Biochemist: The target is PqqD, a bacterial protein involved in pyrroloquinoline quinone biosynthesis, and the binder is a nanobody, numbered sequentially along its chain.

Target sequence: MLNKKLKLSPSVLKRFEPSVGYCFYNARNKACINTDYTSGTIVAALDGTLSVKEVLDILLENNKDVSSETLKEKLVNIFETLLKEEFLDEID

Starting nanobody: QVQLQESGGGLVQAGGSLRLSCATSTHIFSGNDMAWFRQAPGKEREFVAVLHRLLGKTDYANSVKNRFTISRDNAKNTVYLQMNSLKPEDTAVYYCAAEGPLVIGKDGQGDANWGQGTQVTVSS

The predicted pose of the binder on its target:
Amino acid sequence: MLNKKLKLSPSVLKRFEPSVGYCFYNARNKACINTDYTSGTIVAALDGTLSVKEVLDILLENNKDVSSETLKEKLVNIFETLLKEEFLDEID
Amino acid sequence: QVQLQESGGGLVQAGGSLRLSCATSTHIFSGNDMAWFRQAPGKEREFVAVLHRLLGKTDYANSVKNRFTISRDNAKNTVYLQMNSLKPEDTAVYYCAAEGPLVIGKDGQGDANWGQGTQVTVSS
């Protein structure tokens, strides 16, 4: 996971939803998934230029009081979930 | 027991200013994104502003940009919403919310901690 470069799939529409954060709709498989505002901001900015490791390192550099293992677990879980549901594309 | 306490609401003339406060515990304050939402009569609750815990930045709804400012006082475990150039359309109950960052799924946003709300009424 950490070496993967991820991009928001072109089939995904994003919408800001009151009271829920971001809603992502995948037109390819008609799936819907919600994230908090921080996660949605990160995911919407994925364009394949950064690896998962690089995203994690940016977050850790700006949050030195946060456990690296906790942040890694949460971030990987989000990206694995979105990759499995085809919201994200892996760039080779 | 209520973990988030809003205060500072009231009646104000259009063009006026108010500052809302949201006091909380050290644990909630330091561990979560802190946000303001509002709900006008007959409307759904809407996002106003957020302090992102992990991104080190603030975001605002377009309707309040350049008029409202979210800030914090770490010594008091308090988040503020400074509201300037108030309009009648800003009339609503304002809620403080704490939400853990990096949550995904249909249920993730439903677990936010909400305050009781404070009424803001802007007269024309």

What does the site look like?

Structural biologist: It includes helical residues such as Tyr37, Thr38, Leu71 and Ile78, strand residues such as Val20, Asn34 and Thr35, and loop residues such as Asp36 and Asn63. Every structure and binding outcome here comes from computation, not experiment.

Biochemist: Start with L54Y in the nanobody's CDR2. What does the leucine touch?

Structural biologist: We cannot say, because the starting design has no reliable placement on the target. The mutation is predicted to be neutral. The tyrosine variant is just as uncertainly placed, and the baseline, our best design so far, stays unchanged.

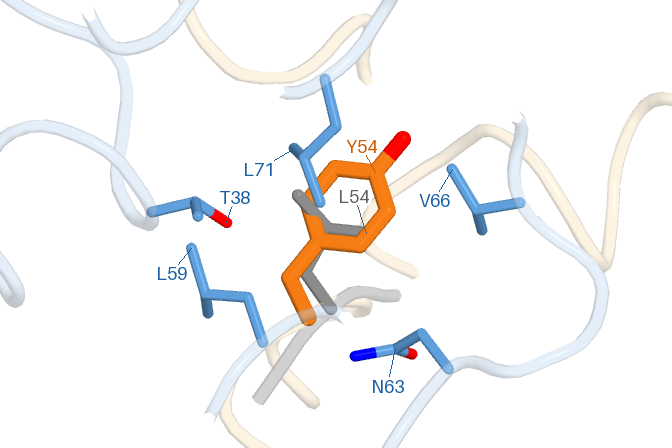
L54Y near target Thr38, Leu59, Asn63 and Leu71, with the old side chain gray, the new one orange and target residues blue. In every panel, a dashed line is a polar contact in that particular model; the description keeps to bonds found in a majority of the models.

Biochemist: What about R53W, next door?

Structural biologist: Arg53 has no dependable contacts either. Predicted affinity is lower with tryptophan. A flexible charge becomes a bulky ring, but with the docking still unresolved, I cannot identify a cause.

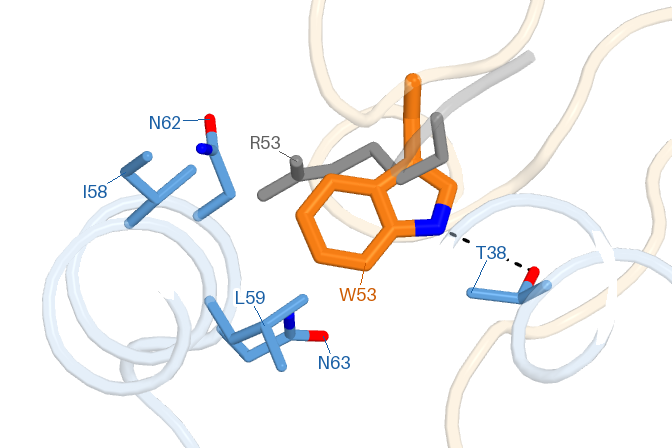
R53W near target Thr38, Leu59 and Asn63, with the old binder overlaid on the new pose.

Biochemist: And L102T, in CDR3?

Structural biologist: Leu102's partners are also unknown at this stage. The mutation is expected to hurt. Threonine offers less hydrophobic surface, though this variant's position is too uncertain to confirm that explanation.

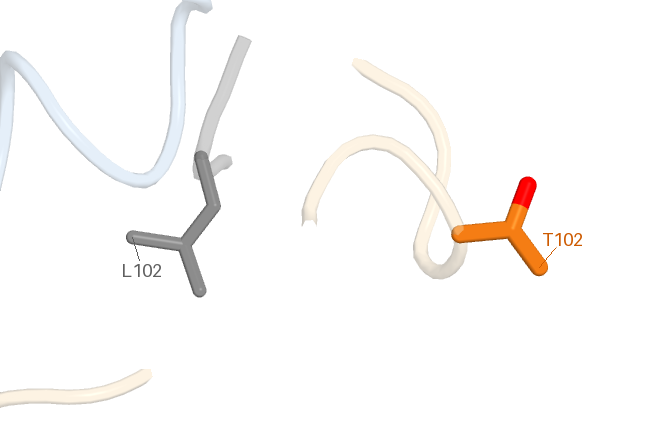
L102T, with the old binder overlaid on the new pose and no target residue near enough to draw.

Biochemist: How does L54Q fare?

Structural biologist: Starting from the same unplaced leucine, we get what is expected to be a weaker binder. The complex remains ill-defined, so this only hints that a polar amide suits the position poorly.

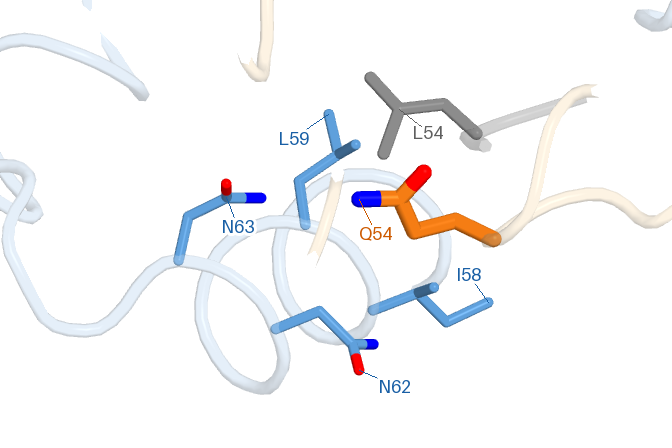
L54Q near target Leu59, Asn62 and Asn63, with the old binder overlaid on the new pose.

Biochemist: G108V adds a side chain in CDR3. What happens?

Structural biologist: Gly108 has no contacts we can trust. With valine, the modelled interface improves and the nanobody takes up a defined position. Val108 rests against target Asn34, Thr35 and Asp36, probably adding contact surface while restraining a flexible loop. This becomes the baseline.

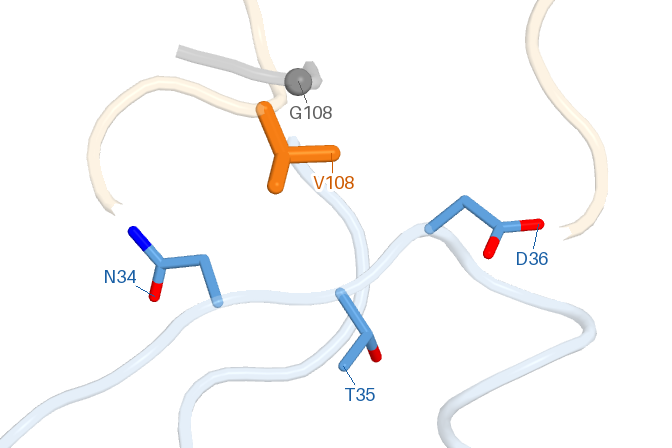
G108V beside target Asn34, Thr35 and Asp36.

Biochemist: Then Q109Y, on that background?

Structural biologist: Gln109 lies against target Val20. The change is predicted to be beneficial, and it is carried forward. Yet Tyr109 only grazes target Pro18 and Ser19, and nanobody Val50 loses contact with target Tyr37, so the contacts do not explain the gain.

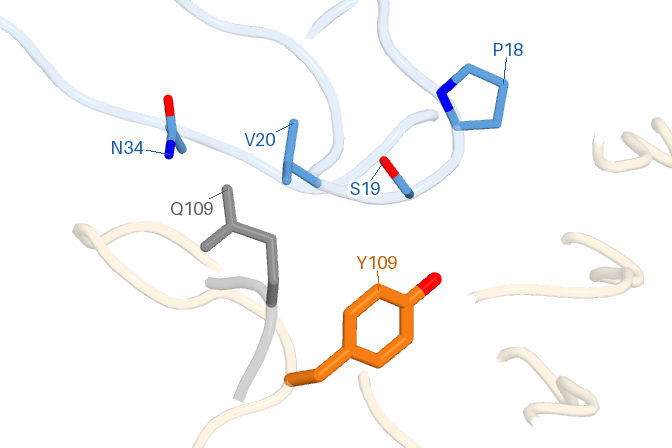
Q109Y with target Pro18, Ser19, Val20 and Asn34.

Biochemist: What does V108T do?

Structural biologist: In this baseline, Val108 touches target Asn34 and Thr35. Predicted affinity is lower with threonine, so valine stays. Thr108 hydrogen-bonds to the backbone of target Val20 and still touches Thr35, but no longer Asn34. Here the new bond may not repay the lost packing.

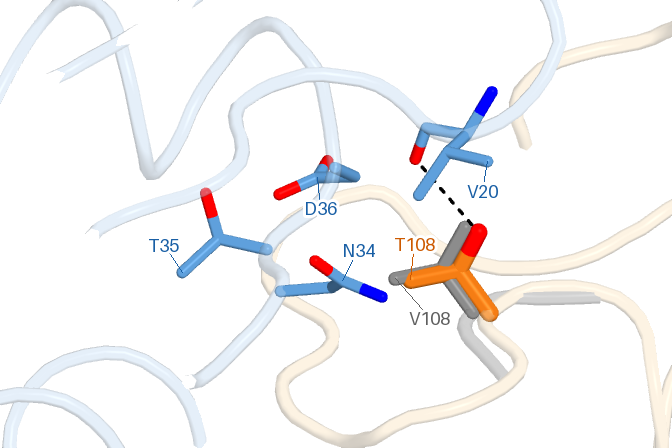
V108T among target Val20, Asn34, Thr35 and Asp36.

Biochemist: And V108L, which is larger but still hydrophobic?

Structural biologist: It replaces the same valine against Asn34 and Thr35, and the modelled interface deteriorates. Leucine reaches target Asp36 as well, but nanobody Lys106 loses its backbone hydrogen bond to Asn34. The longer side chain may nudge the loop out of alignment.

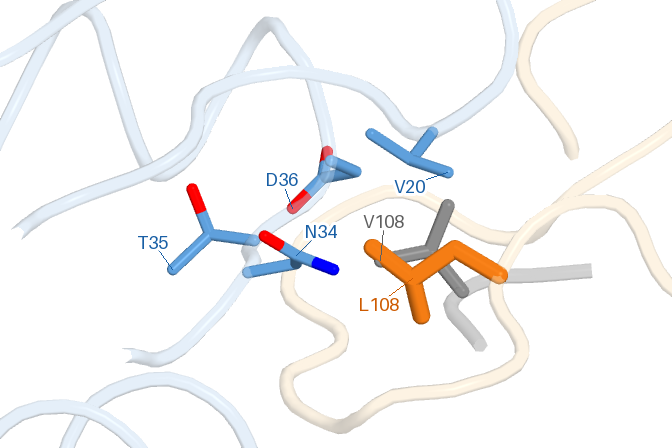
V108L among target Val20, Asn34, Thr35 and Asp36.

Biochemist: How about V103L, earlier in CDR3?

Structural biologist: Val103 uses its backbone to hydrogen-bond with target Asp36, including a link to that residue's own backbone. Predicted affinity is essentially unchanged, and the baseline keeps valine. Leucine preserves the bonding and adds contact with Asp36, suggesting that the main chain matters most here.

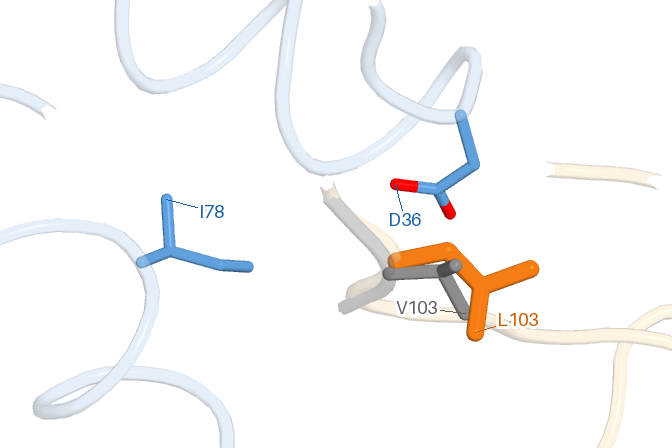
V103L with target Asp36 and Ile78.

Biochemist: What does the step to P101G bring?

Structural biologist: Pro101 only brushes target Asp36, Thr38 and Lys74. Replacing it is predicted to be deleterious. Glycine still skims Asp36 and Lys74, while nanobody Asp59 gains a hydrogen bond to target Tyr37 and Tyr109 settles against target Ser19. Those gains cannot explain the result, but proline's rigidity may help shape CDR3.

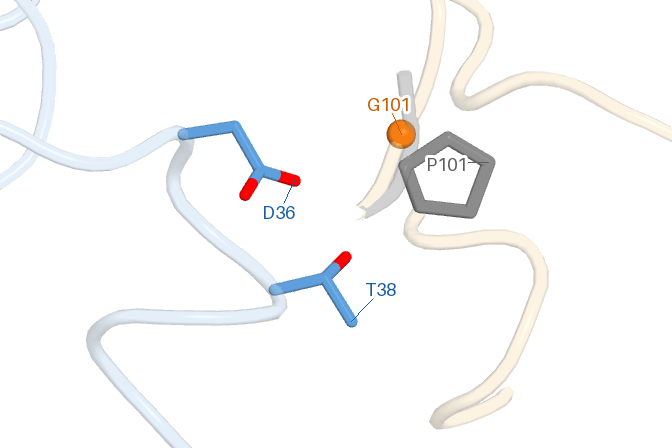
P101G near target Asp36 and Thr38.

Biochemist: Back in CDR2, what about L54R?

Structural biologist: Leu54 now sits against target Thr38, Asn63 and Leu71, with its backbone hydrogen-bonded to Asn63. The arginine variant is expected to be a much weaker binder, and it no longer docks reliably. A charge probably fits badly in this partly hydrophobic patch, consistent with tyrosine being tolerated earlier and glutamine disfavored.

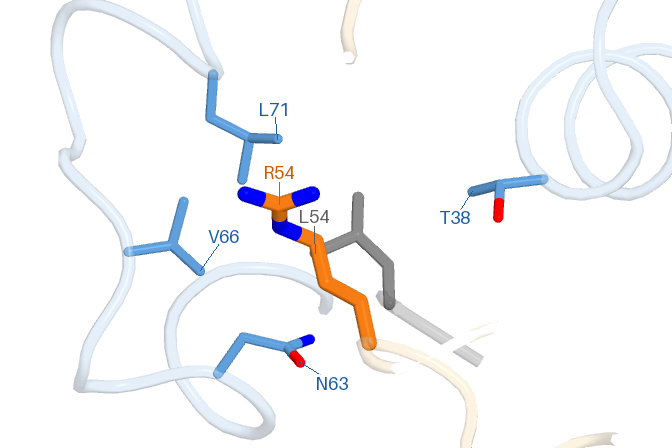
L54R near target Thr38, Asn63, Val66 and Leu71, with the variant overlaid on the earlier design's pose.

Biochemist: E99R reverses a charge in CDR3. What is predicted?

Structural biologist: Glu99 makes no consistent contact with the target. With arginine, the modelled interface improves greatly, giving a new baseline. Arg99 hydrogen-bonds to the backbone of target Val20 and lies against Asp36, where a positive charge is likely more welcome than a negative one. Nanobody Val108 also gains contact with Val20. The gain comes despite lost hydrogen bonds from nanobody Arg53 to target Asn63 and from the Leu102 backbone to Asp36.

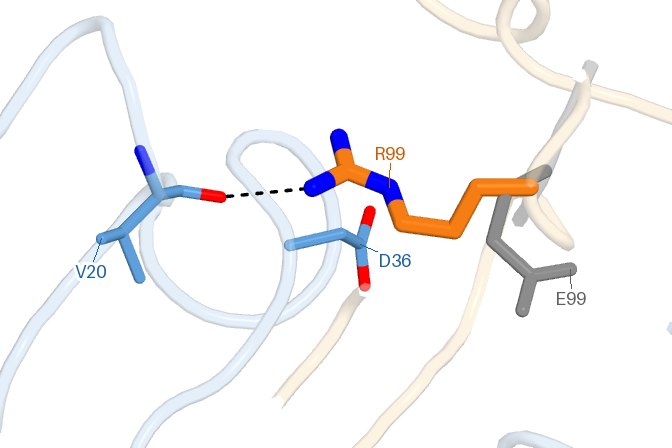
E99R with target Val20 and Asp36.

Biochemist: What about H52W in CDR2?

Structural biologist: His52 leans on target Tyr37. The mutation is predicted to be neutral, so histidine remains. Tryptophan keeps that contact and reaches target Phe16, Pro18 and Gly21, while nanobody Pro101 meets target Leu71. There seems to be room for the larger ring, but extra contact alone brings no clear advantage.

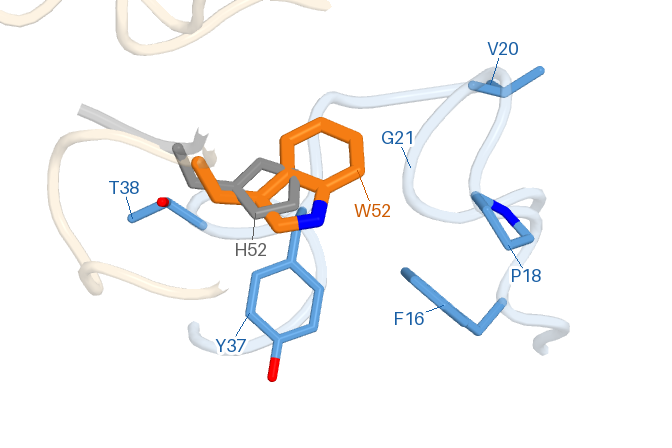
H52W with target Phe16, Pro18, Gly21 and Tyr37.

Biochemist: And L102Y?

Structural biologist: Leu102 nestles among target Thr38, Ser39, Leu71, Lys74 and Leu75. Predicted affinity is far lower with tyrosine, which holds no lasting contact with the target. CDR2 suffers too, as Leu54 leaves target Leu71 and Leu55 leaves Tyr37 and Thr38. The pocket apparently suits leucine's size and character, with tyrosine too bulky and threonine perhaps too small and polar.

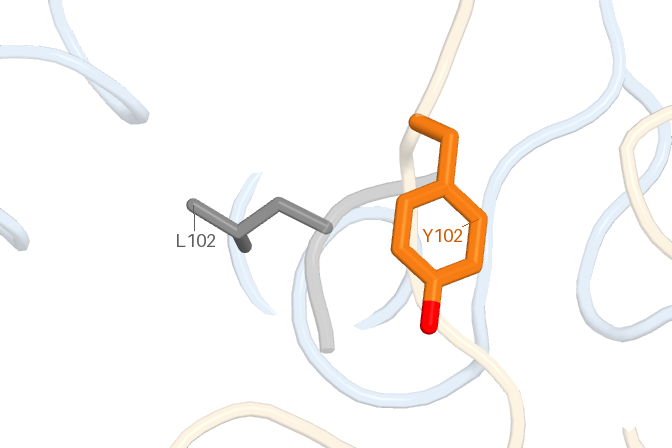
L102Y, with the old binder overlaid on the new pose and no target residue within drawing range.

Biochemist: L54I changes the branching. Does that matter?

Structural biologist: Leu54 currently contacts target Thr38, Leu59, Asn63 and Leu71, and its backbone bonds to Asn63. The modelled interface holds about level, and leucine stays. Isoleucine retains the packing against Thr38, Leu59 and Asn63, though it loses Leu71 and the hydrogen bond. Across the variants here, hydrophobic character seems more important than exact shape.

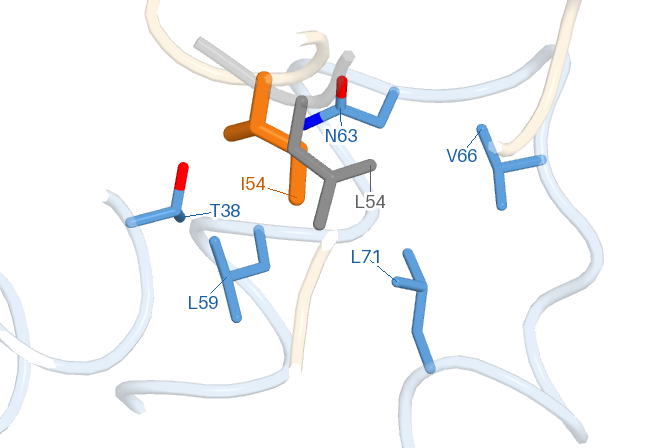
L54I among target Thr38, Leu59, Asn63 and Leu71.

Biochemist: What follows from K57W, also in CDR2?

Structural biologist: Lys57 rests against target Tyr37. Swapping it is predicted to be strongly deleterious. Tryptophan contacts target Thr41 instead, while nanobody Leu102 gains a backbone hydrogen bond to target Asp36 and contact with Ile78. Possibly the rigid ring cannot lie along Tyr37 as lysine does, and shifts the binder. The lost positive charge could also matter.

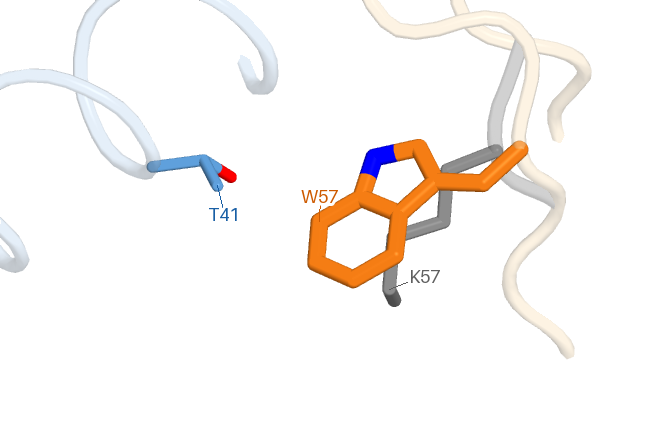
K57W near target Thr41, with the old binder overlaid on the new pose.

Biochemist: What about V108T on the baseline containing Arg99?

Structural biologist: Val108 now touches target Val20, Asn34 and Thr35. This time threonine is expected to help, and it is kept. It hydrogen-bonds to the Val20 backbone as before, but now retains contact with both Asn34 and Thr35. Arg99 is the only sequence difference between the two comparisons, and it may position the loop so that threonine can bond without sacrificing packing.

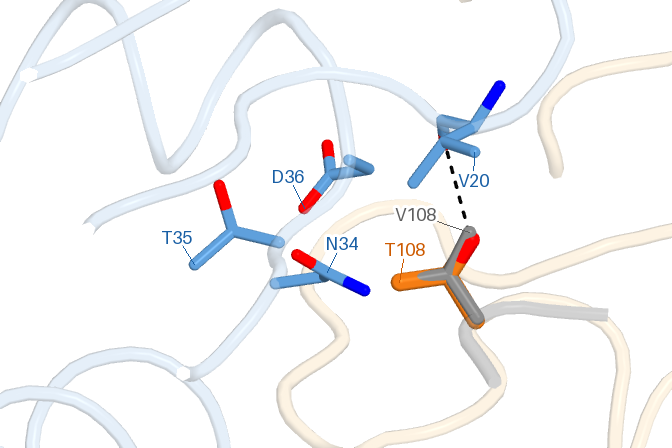
V108T in the Arg99 background, with target Val20, Asn34, Thr35 and Asp36.

Biochemist: Which design comes out best overall?

Structural biologist: The one carrying E99R+G108T+Q109Y, all in CDR3. Its predicted affinity is far higher than the starting design's, and its interface is modelled with confidence.

Final nanobody: QVQLQESGGGLVQAGGSLRLSCATSTHIFSGNDMAWFRQAPGKEREFVAVLHRLLGKTDYANSVKNRFTISRDNAKNTVYLQMNSLKPEDTAVYYCAARGPLVIGKDTYGDANWGQGTQVTVSS

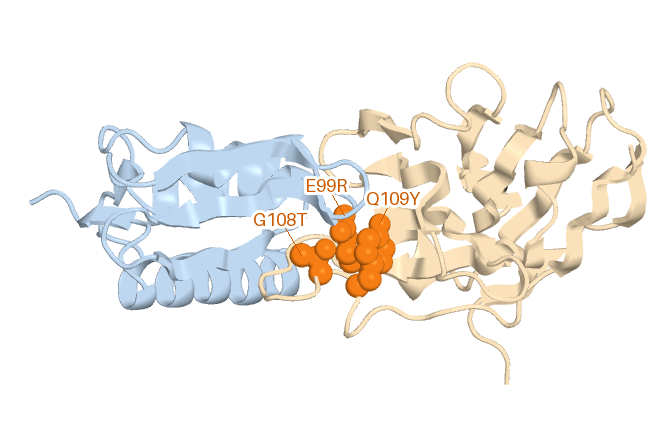
The whole final complex, with the target pale blue, the binder pale orange and side chains that differ from the start as orange spheres.

Biochemist: So what does this target want from a binder?

Structural biologist: The predictions favor a CDR3 that follows the target's Asn34 to Asp36 stretch, hydrogen-bonding through the backbones of nanobody Val103, Gly105 and Lys106. They favor arginine at 99 and, alongside it, a compact threonine at 108, both bonding to the target's Val20 backbone. Leu102 fills the pocket by target Leu71 and Leu75. Pro101 and Tyr109 are preferred too, for less certain reasons.

In CDR2, they favor a hydrophobic residue at 54 and Lys57 beside target Tyr37. Arg53 forms a salt bridge with target Asp65. Leu55 contacts target Tyr37, Thr38 and Thr41, Ile104 covers a patch including target Ile78 and Leu82, and framework Phe47 meets target Pro18 and Ser19, though none of these three is varied.

The predictions argue against glutamine or arginine at 54, tryptophan at 53 or 57, glycine at 101, threonine or tyrosine at 102, and leucine at 108. Negative charge near target Asp36 also looks unfavorable, and nanobody Asp33 remains there as a possible liability. Above all, they favor side chains that add an interaction while preserving the packing and backbone bonds around them.